Side-chain swaps in a minibinder against a DUF211 protein

The target is a DUF211 domain-containing protein from Gammaproteobacteria.

Target sequence: MTHIKRLLLDILKPHHPDVIDFSKALARTGNCQVRLTVAEIDARTETLQVEIKGDSIDYEQIQAAIAEMGASIHSIDVVEVEHNAADRD

Starting binder sequence: DNVILPGAKFEVHILFGDVSEEEHERLLKEFLEGYEKAMKFIEENVKSERGKERLKKIMEELRESVEKETNIAYVYFRIEVKGKVYEFEVNAYN

Structure prediction before any mutation:
């Protein structure tokens, strides 16, 4: 089974929710670790680089959470995967 | 050129875990020391008033989260302004 271990996302987010709440929501939703960099702050939006690390990241769930908070994924810059033939999920 | 924080970066990393009341109190105490230094760093090194205000707001929300969320096990943040860096980390279990 192939598991996503790490994502690096370029995200355009409105100023609300705040970056801390955004980070907490993603970490809770995906049961993952979130590292967030605010790369650019505009009058109405922020450009973020968000690194997500976990044992088996559900990208669809992460994508849905981002969209629900009013943000959009501009690009997927890194996808790190691991294959484990003994894994039964 | 509409960027209100040119040449500045902010990173944050929060981990959650099983944290005792004593561990939370210790983490909060250490965090508040780092928070005060971060606020001074922002005041001294960020020239843009709008950028300064936004960065301070982010830090205030982080403080509020650490004060309120008793299950925060680890906090890291890093502020970079024109090559100058302030970074801070604290672990509840140490």
């Amino acid at each position: 089974m192939t598991h996503i271990k790490r994502l690096l996302l370029d995200i355009l987010k409105p100023h609300h929710p705040d970056v801390i709440d955004f980070s907490k929501a993603l970490a809770r939703t995906g049961n993952c670790q979130v590292r967030l960099t605010v790369a650019e702050i505009d009058a109405r939006t922020e450009t973020l680089q968000v690194e997500i690390k976990g044992d088996s990241i559900d990208y669809e769930q992460i994508q849905a959470a981002i969209a629900e908070m009013g943000a959009s994924i501009h690009s997927i810059d890194v996808v790190e995967v691991e294959h484990n033939a003994a894994d039964r999920d | 050129d509409n960027v209100i924080l040119p040449g500045a970066k902010f990173e944050v990393h929060i981990l959650f875990g099983d944290v005792s009341e004593e561990e939370h109190e210790r983490l909060l105490k250490e965090f508040l020391e780092g928070y005060e230094k971060a606020m001074k760093f922002i005041e001294e090194n960020v020239k843009s008033e709008r950028g300064k205000e936004r960065l301070k707001k982010i830090m205030e929300e982080l403080r509020e989260s650490v004060e309120k969320e008793t299950n925060i096990a680890y906090v890291y943040f890093r502020i970079e302004v024109k090559g100058k860096v302030y970074e801070f980390e604290v672990n509840a279990y140490n």

Every structure and every effect on binding described here is computed, not measured.

Q: What happens when the binder's first strand takes the swap H13W?

A: The candidate ranks about level with the start, which remains the working design. Binder His13 lies against target Arg35 and hydrogen-bonds to it. Tryptophan keeps the packing without the hydrogen bond, while binder Glu61 gains contact with target Ile20.

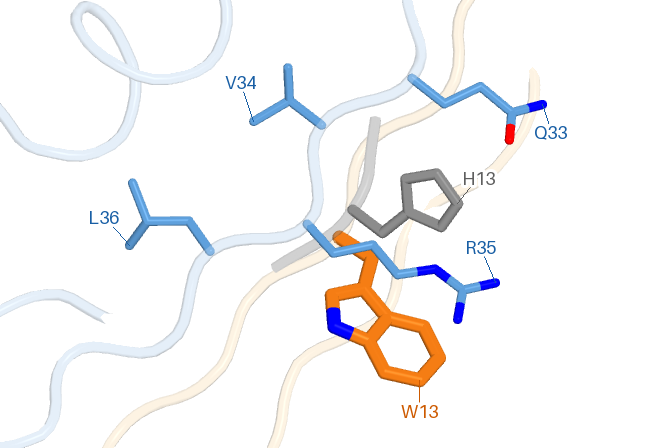
H13W, with the old side chain gray, the new one orange, and target Gln33, Val34, Arg35 and Leu36 blue. The close-ups each come from a single predicted structure, whose polar contacts are dashed; the discussion ignores those that don't recur across predictions.

Q: How does tryptophan fare elsewhere on that strand, as F10W?

A: It is predicted to weaken binding. Binder Phe10 rests against target Val38, and their backbones share a hydrogen bond. With tryptophan the binder cannot be placed reliably, perhaps because the larger ring does not fit.

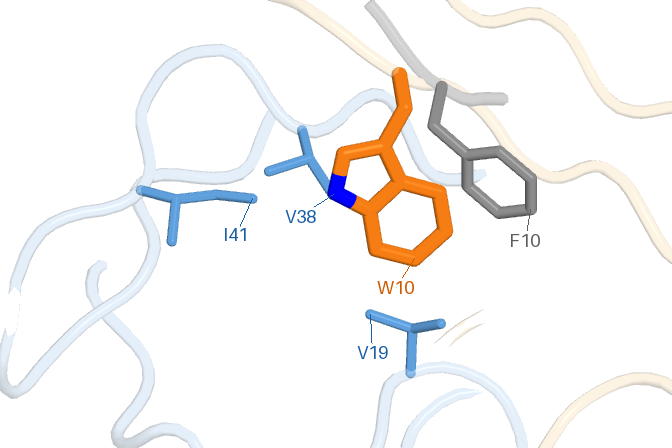
F10W beside target Val19, Val38 and Ile41.

Q: What does E69H do in a binder loop?

A: It scores below the working design. Binder Glu69 lies against target Lys24 and forms salt bridges with Lys24 and Arg28. Histidine gives no dependable model of the complex, plausibly because it lacks the negative charge that suits these basic residues.

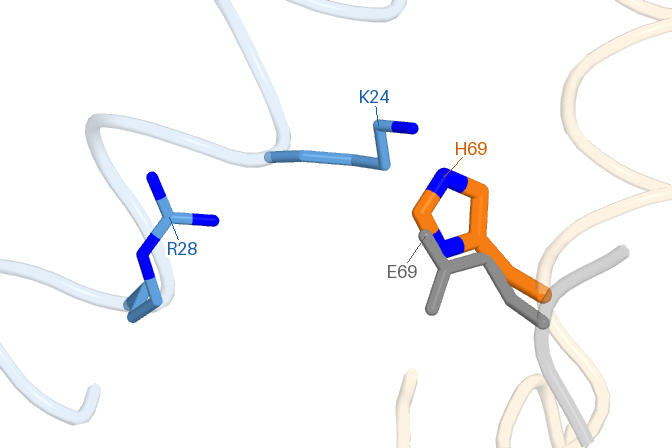
E69H near target Lys24 and Arg28.

Q: Back on the strand, what if F10Y adds just a hydroxyl?

A: The candidate ranks worse. Its placement is uncertain, so the original contacts with target Val38 cannot be confirmed. A polar tip may be unwelcome in these hydrophobic surroundings.

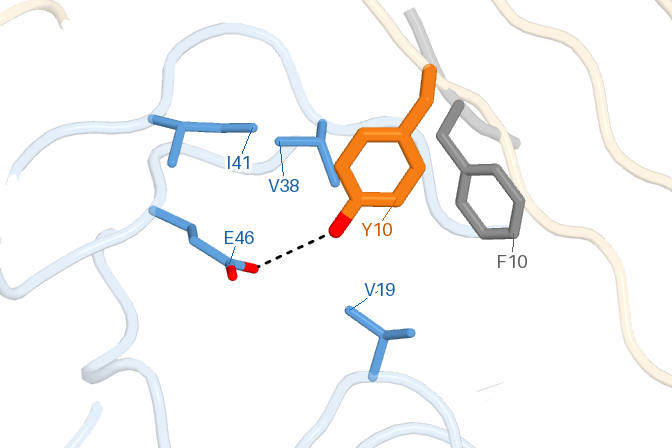
F10Y with target Val19, Val38, Ile41 and Glu46.

Q: What about E69Q, which keeps glutamate's shape but is neutral?

A: This swap is predicted to impair binding, and no clear docking emerges. Glutamine can hydrogen-bond but cannot form salt bridges with target Lys24 and Arg28, which points to charge as the important property.

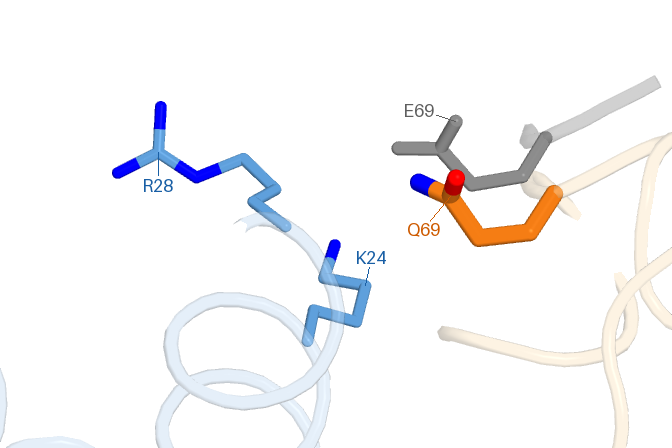
E69Q near target Lys24 and Arg28.

Q: How does a small polar side chain compare, with F10N?

A: It scores below the working design. The ring that met target Val38 is gone, and the binder's position is unresolved. Since tryptophan, tyrosine and asparagine all fall short, the site seems to prefer both the size and the nonpolar character of phenylalanine.

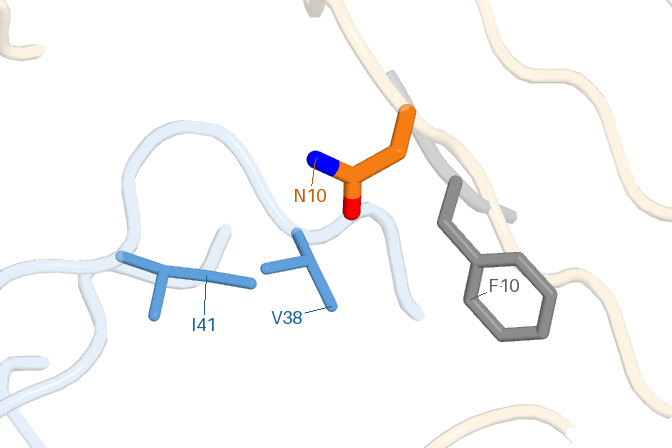
F10N beside target Val38 and Ile41.

Q: What follows from turning a loop amide into an acid with N71D?

A: The candidate ranks far better and becomes the working design. Binder Asn71 only grazes target Arg28, whereas aspartate forms a salt bridge with it. Binder Glu61 also gains packing against target Ile20, and binder Ser65 against target Lys24. The likely benefit is a complementary charge with almost no change in shape.

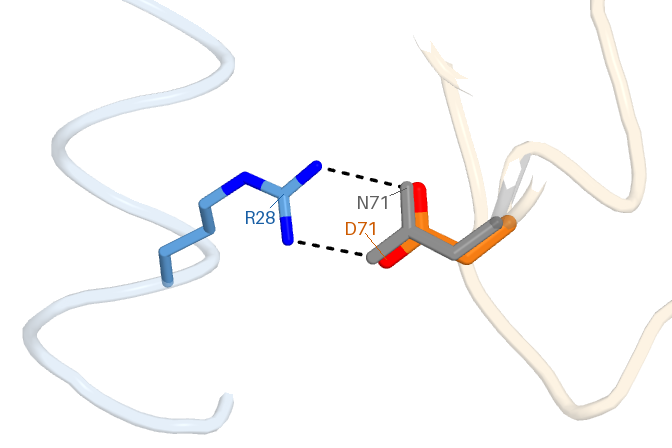
N71D next to target Arg28.

Q: What if L62F/D71E enlarges a helix residue and that loop acid together?

A: The pair is predicted to weaken binding greatly. In the working design, binder Leu62 packs against target Ile20 and binder Asp71 pairs with target Arg28, but this candidate has no trustworthy bound arrangement. The ring may crowd the interface or the longer acid may overreach, and neither swap can be singled out.

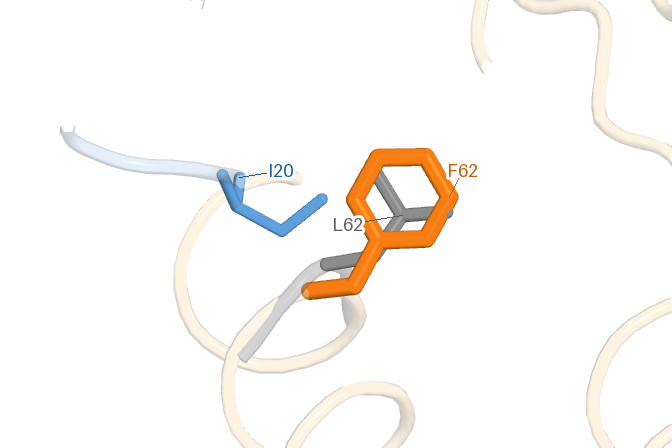
L62F near target Ile20, with the variant laid onto the earlier design's pose.

Q: Near the binder's N-terminus, what is the effect of N2D?

A: It ranks worse. Binder Asn2 makes a backbone hydrogen bond with target Ala43. Aspartate keeps that bond and also presses against target Asp42, so the cost may come from holding like charges close together.

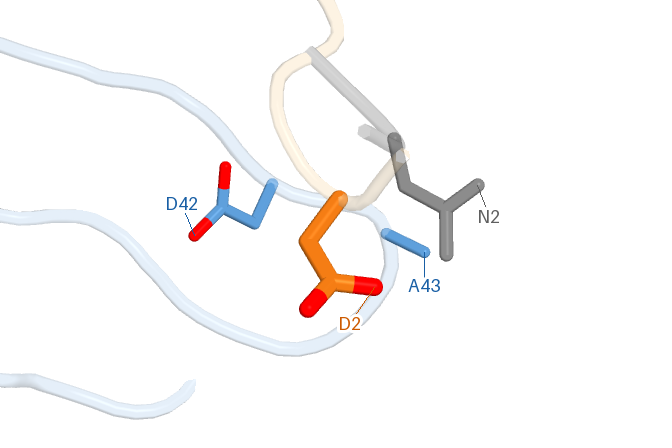
N2D beside target Asp42 and Ala43.

Q: How do the loop swaps P6R/E69D perform together?

A: They are predicted to improve binding, and both enter the working design. Binder Pro6 has no consistent target contact, and arginine there only brushes target Glu40. The shorter Asp69 keeps the salt bridges to target Lys24 and Arg28, though it no longer packs against Lys24. Elsewhere, binder Leu5 gains a backbone hydrogen bond with target Ile41, and binder Arg54 loses a salt bridge to target Asp18. Neither swap is tested alone, so the credit belongs to the pair.

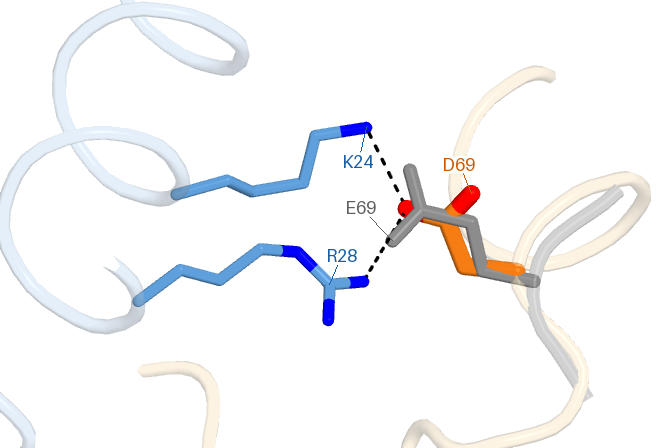
E69D with target Lys24 and Arg28.

Q: What does another acid do on the binder's second helix, as S65D?

A: It scores far below the working design. Binder Ser65 touches target Lys24 and hydrogen-bonds to it. Aspartate makes a salt bridge there and contacts target Ile20, but also sits close to target Asp18 and Asp21. Binder Phe10 and Glu61 lose their packing against target Ile20, as does binder Ile14 against target Lys24. Repulsion and lost packing probably outweigh the new bridge.

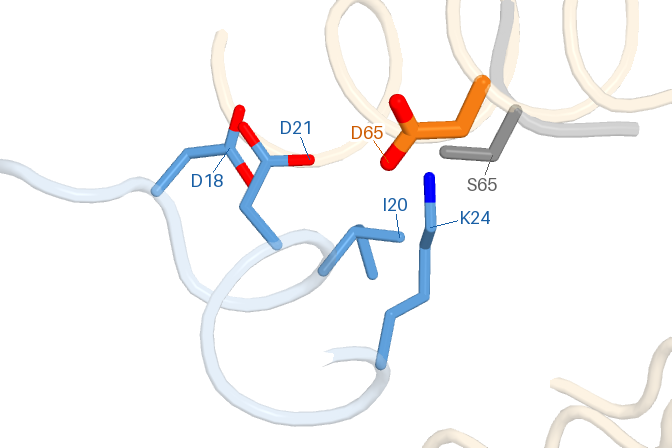
S65D among target Asp18, Ile20, Asp21 and Lys24.

Q: And if D1N neutralizes the binder's first side chain?

A: Predicted binding is essentially unchanged, and the swap is not kept. Binder Asp1 only skims target Asp42, and asparagine finds no lasting contact, so this position appears to contribute little.

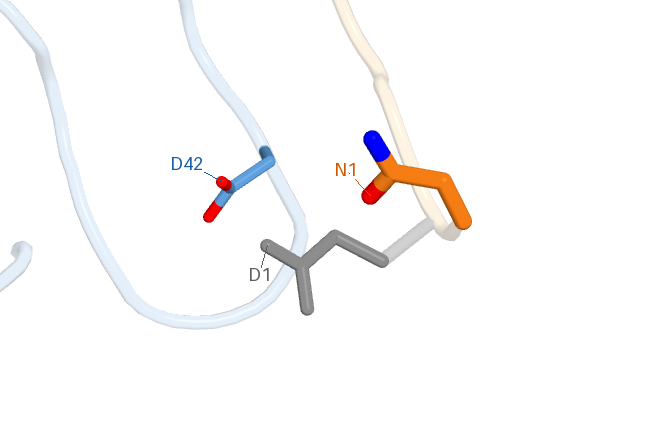
D1N near target Asp42.

Q: Next door, what comes of N2W?

A: The candidate ranks far worse. The complex can no longer be modelled with confidence, leaving the backbone bond to target Ala43 in doubt. A bulky ring may disturb this loop, though there are no contacts to show it.

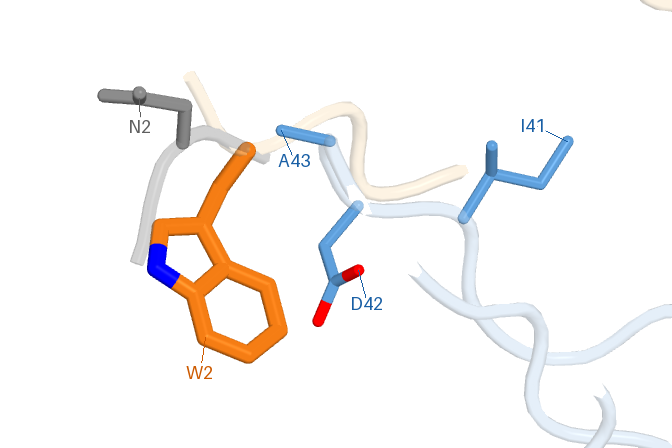
N2W with target Ile41, Asp42 and Ala43.

Q: Returning to the first strand, where does H13L rank?

A: It scores far above the working design and is carried forward. Leucine keeps histidine's packing against target Arg35 and gives up the hydrogen bond. Tryptophan does the same without a gain, so the contacts alone do not explain the result. A compact aliphatic group may simply suit the nonpolar stem of that arginine better.

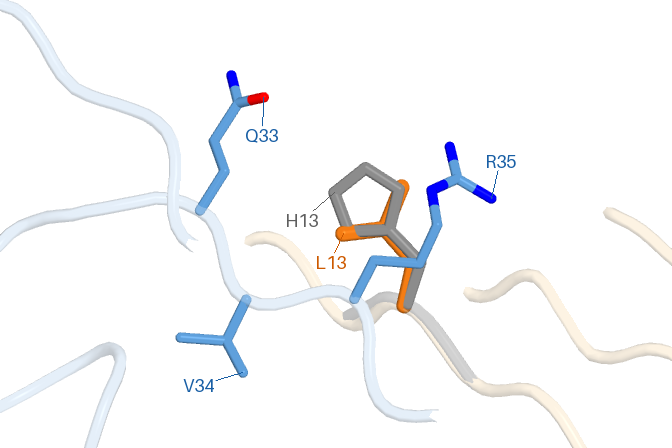
H13L beside target Gln33, Val34 and Arg35.

Q: What if L62K puts a positive charge on the second helix?

A: It is predicted to impair binding severely. Binder Leu62 makes a hydrophobic contact with target Ile20, and with lysine no convincing placement is found. Burying a charge against that isoleucine is a likely cost.

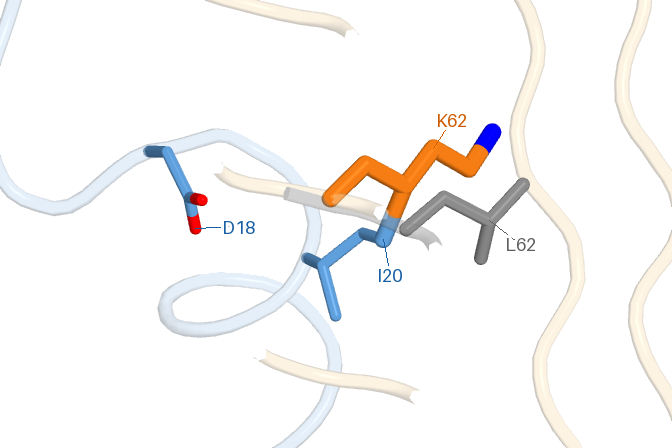
L62K near target Asp18 and Ile20.

Q: How does I14L/E61A, on strand and helix, compare?

A: It ranks about the same, and the working design stands. Leucine meets target Lys24 as binder Ile14 does. Alanine at binder position 61 keeps contact with target Ile20 and removes an acid from beside target Asp18 and Asp21, but gives up packing against Asp18. These effects may offset each other.

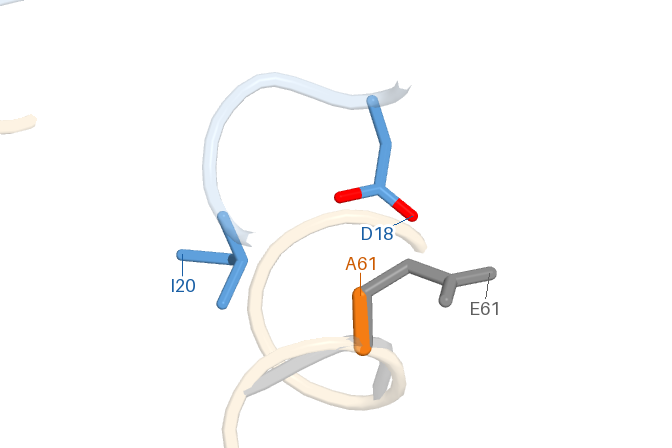
E61A with target Asp18 and Ile20.

Q: What does the longer acid do at binder position 2, as N2E?

A: It scores on a par with the working design and is not adopted. The backbone bond to target Ala43 persists, and binder Asp1 gains a salt bridge with target Arg44. Unlike aspartate, glutamate does not press against target Asp42, which may be why it is tolerated.

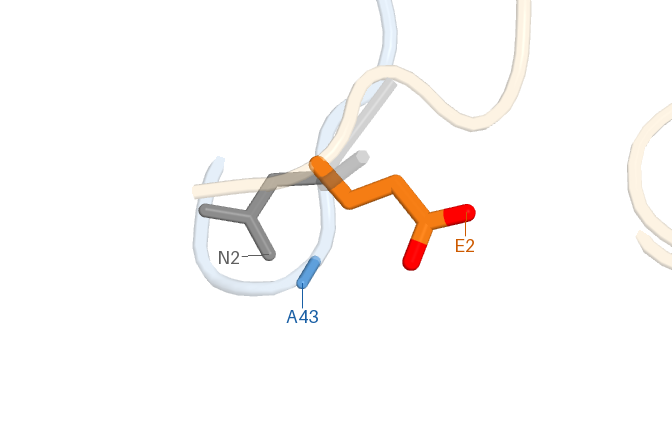
N2E next to target Ala43.

Q: What happens with L15P/R54A, a proline in the strand and an alanine in the helix?

A: Predicted binding stays about level, and neither swap is kept. Binder Leu15 packs against target Gln33, which proline hardly reaches. Binder Arg54 hydrogen-bonds to target His15, lies against Ile41 and forms a salt bridge with Glu46, whereas alanine just grazes Ile41. Binder Phe16 gains contact with target Ala27, while binder Phe10 loses target Ile20 and binder Ile14 loses target Lys24. The contacts do not explain why these losses cost so little.

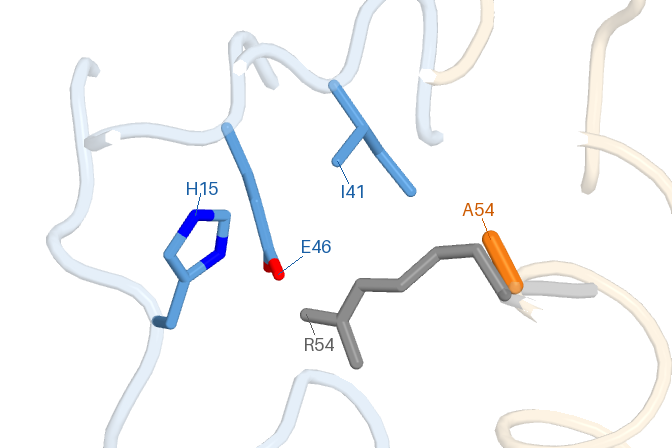
R54A with target His15, Ile41 and Glu46.

The best design overall carries P6R/H13L/E69D/N71D. It ranks far better than the start, and its interface is predicted with confidence.

Final binder sequence: DNVILRGAKFEVLILFGDVSEEEHERLLKEFLEGYEKAMKFIEENVKSERGKERLKKIMEELRESVEKDTDIAYVYFRIEVKGKVYEFEVNAYN

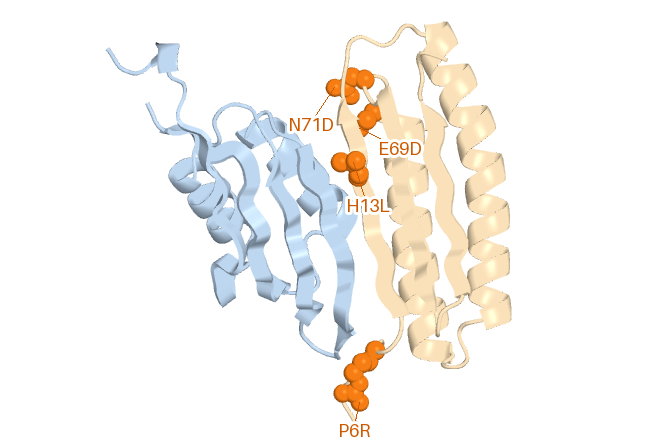
The whole final complex, with the target pale blue, the binder pale orange and the side chains that differ from the start as orange spheres.

The predictions favor a binder that pairs its backbone with the target's strand and adjoining loop. Binder Val12 bonds to target Leu36, binder Phe10 to target Val38, binder Ile4 and Leu5 to target Ile41, and binder Asn2 to target Ala43. Around that framework they favor well-sized nonpolar side chains. Binder Phe10, Val12, Ile58 and Leu62 gather around target Ile20, and leucine ranks best of the residues tried at binder position 13, against target Arg35.

They also favor acids at binder positions 69 and 71, facing the basic patch of target Lys24 and Arg28, with aspartate at both in the best design. Binder positions 1, 14, 15, 54 and 61 appear more forgiving, although all but the first are changed only in pairs.

The changes to avoid, by these predictions, are a larger or more polar replacement for binder Phe10, lysine at 62, the combination L62F/D71E, loss of the acid at 69, and aspartate or tryptophan at 2. Aspartate at binder position 65 is disfavored too, despite its salt bridge. An added acid seems to help where it reaches the target's basic patch while staying clear of the target's own acids.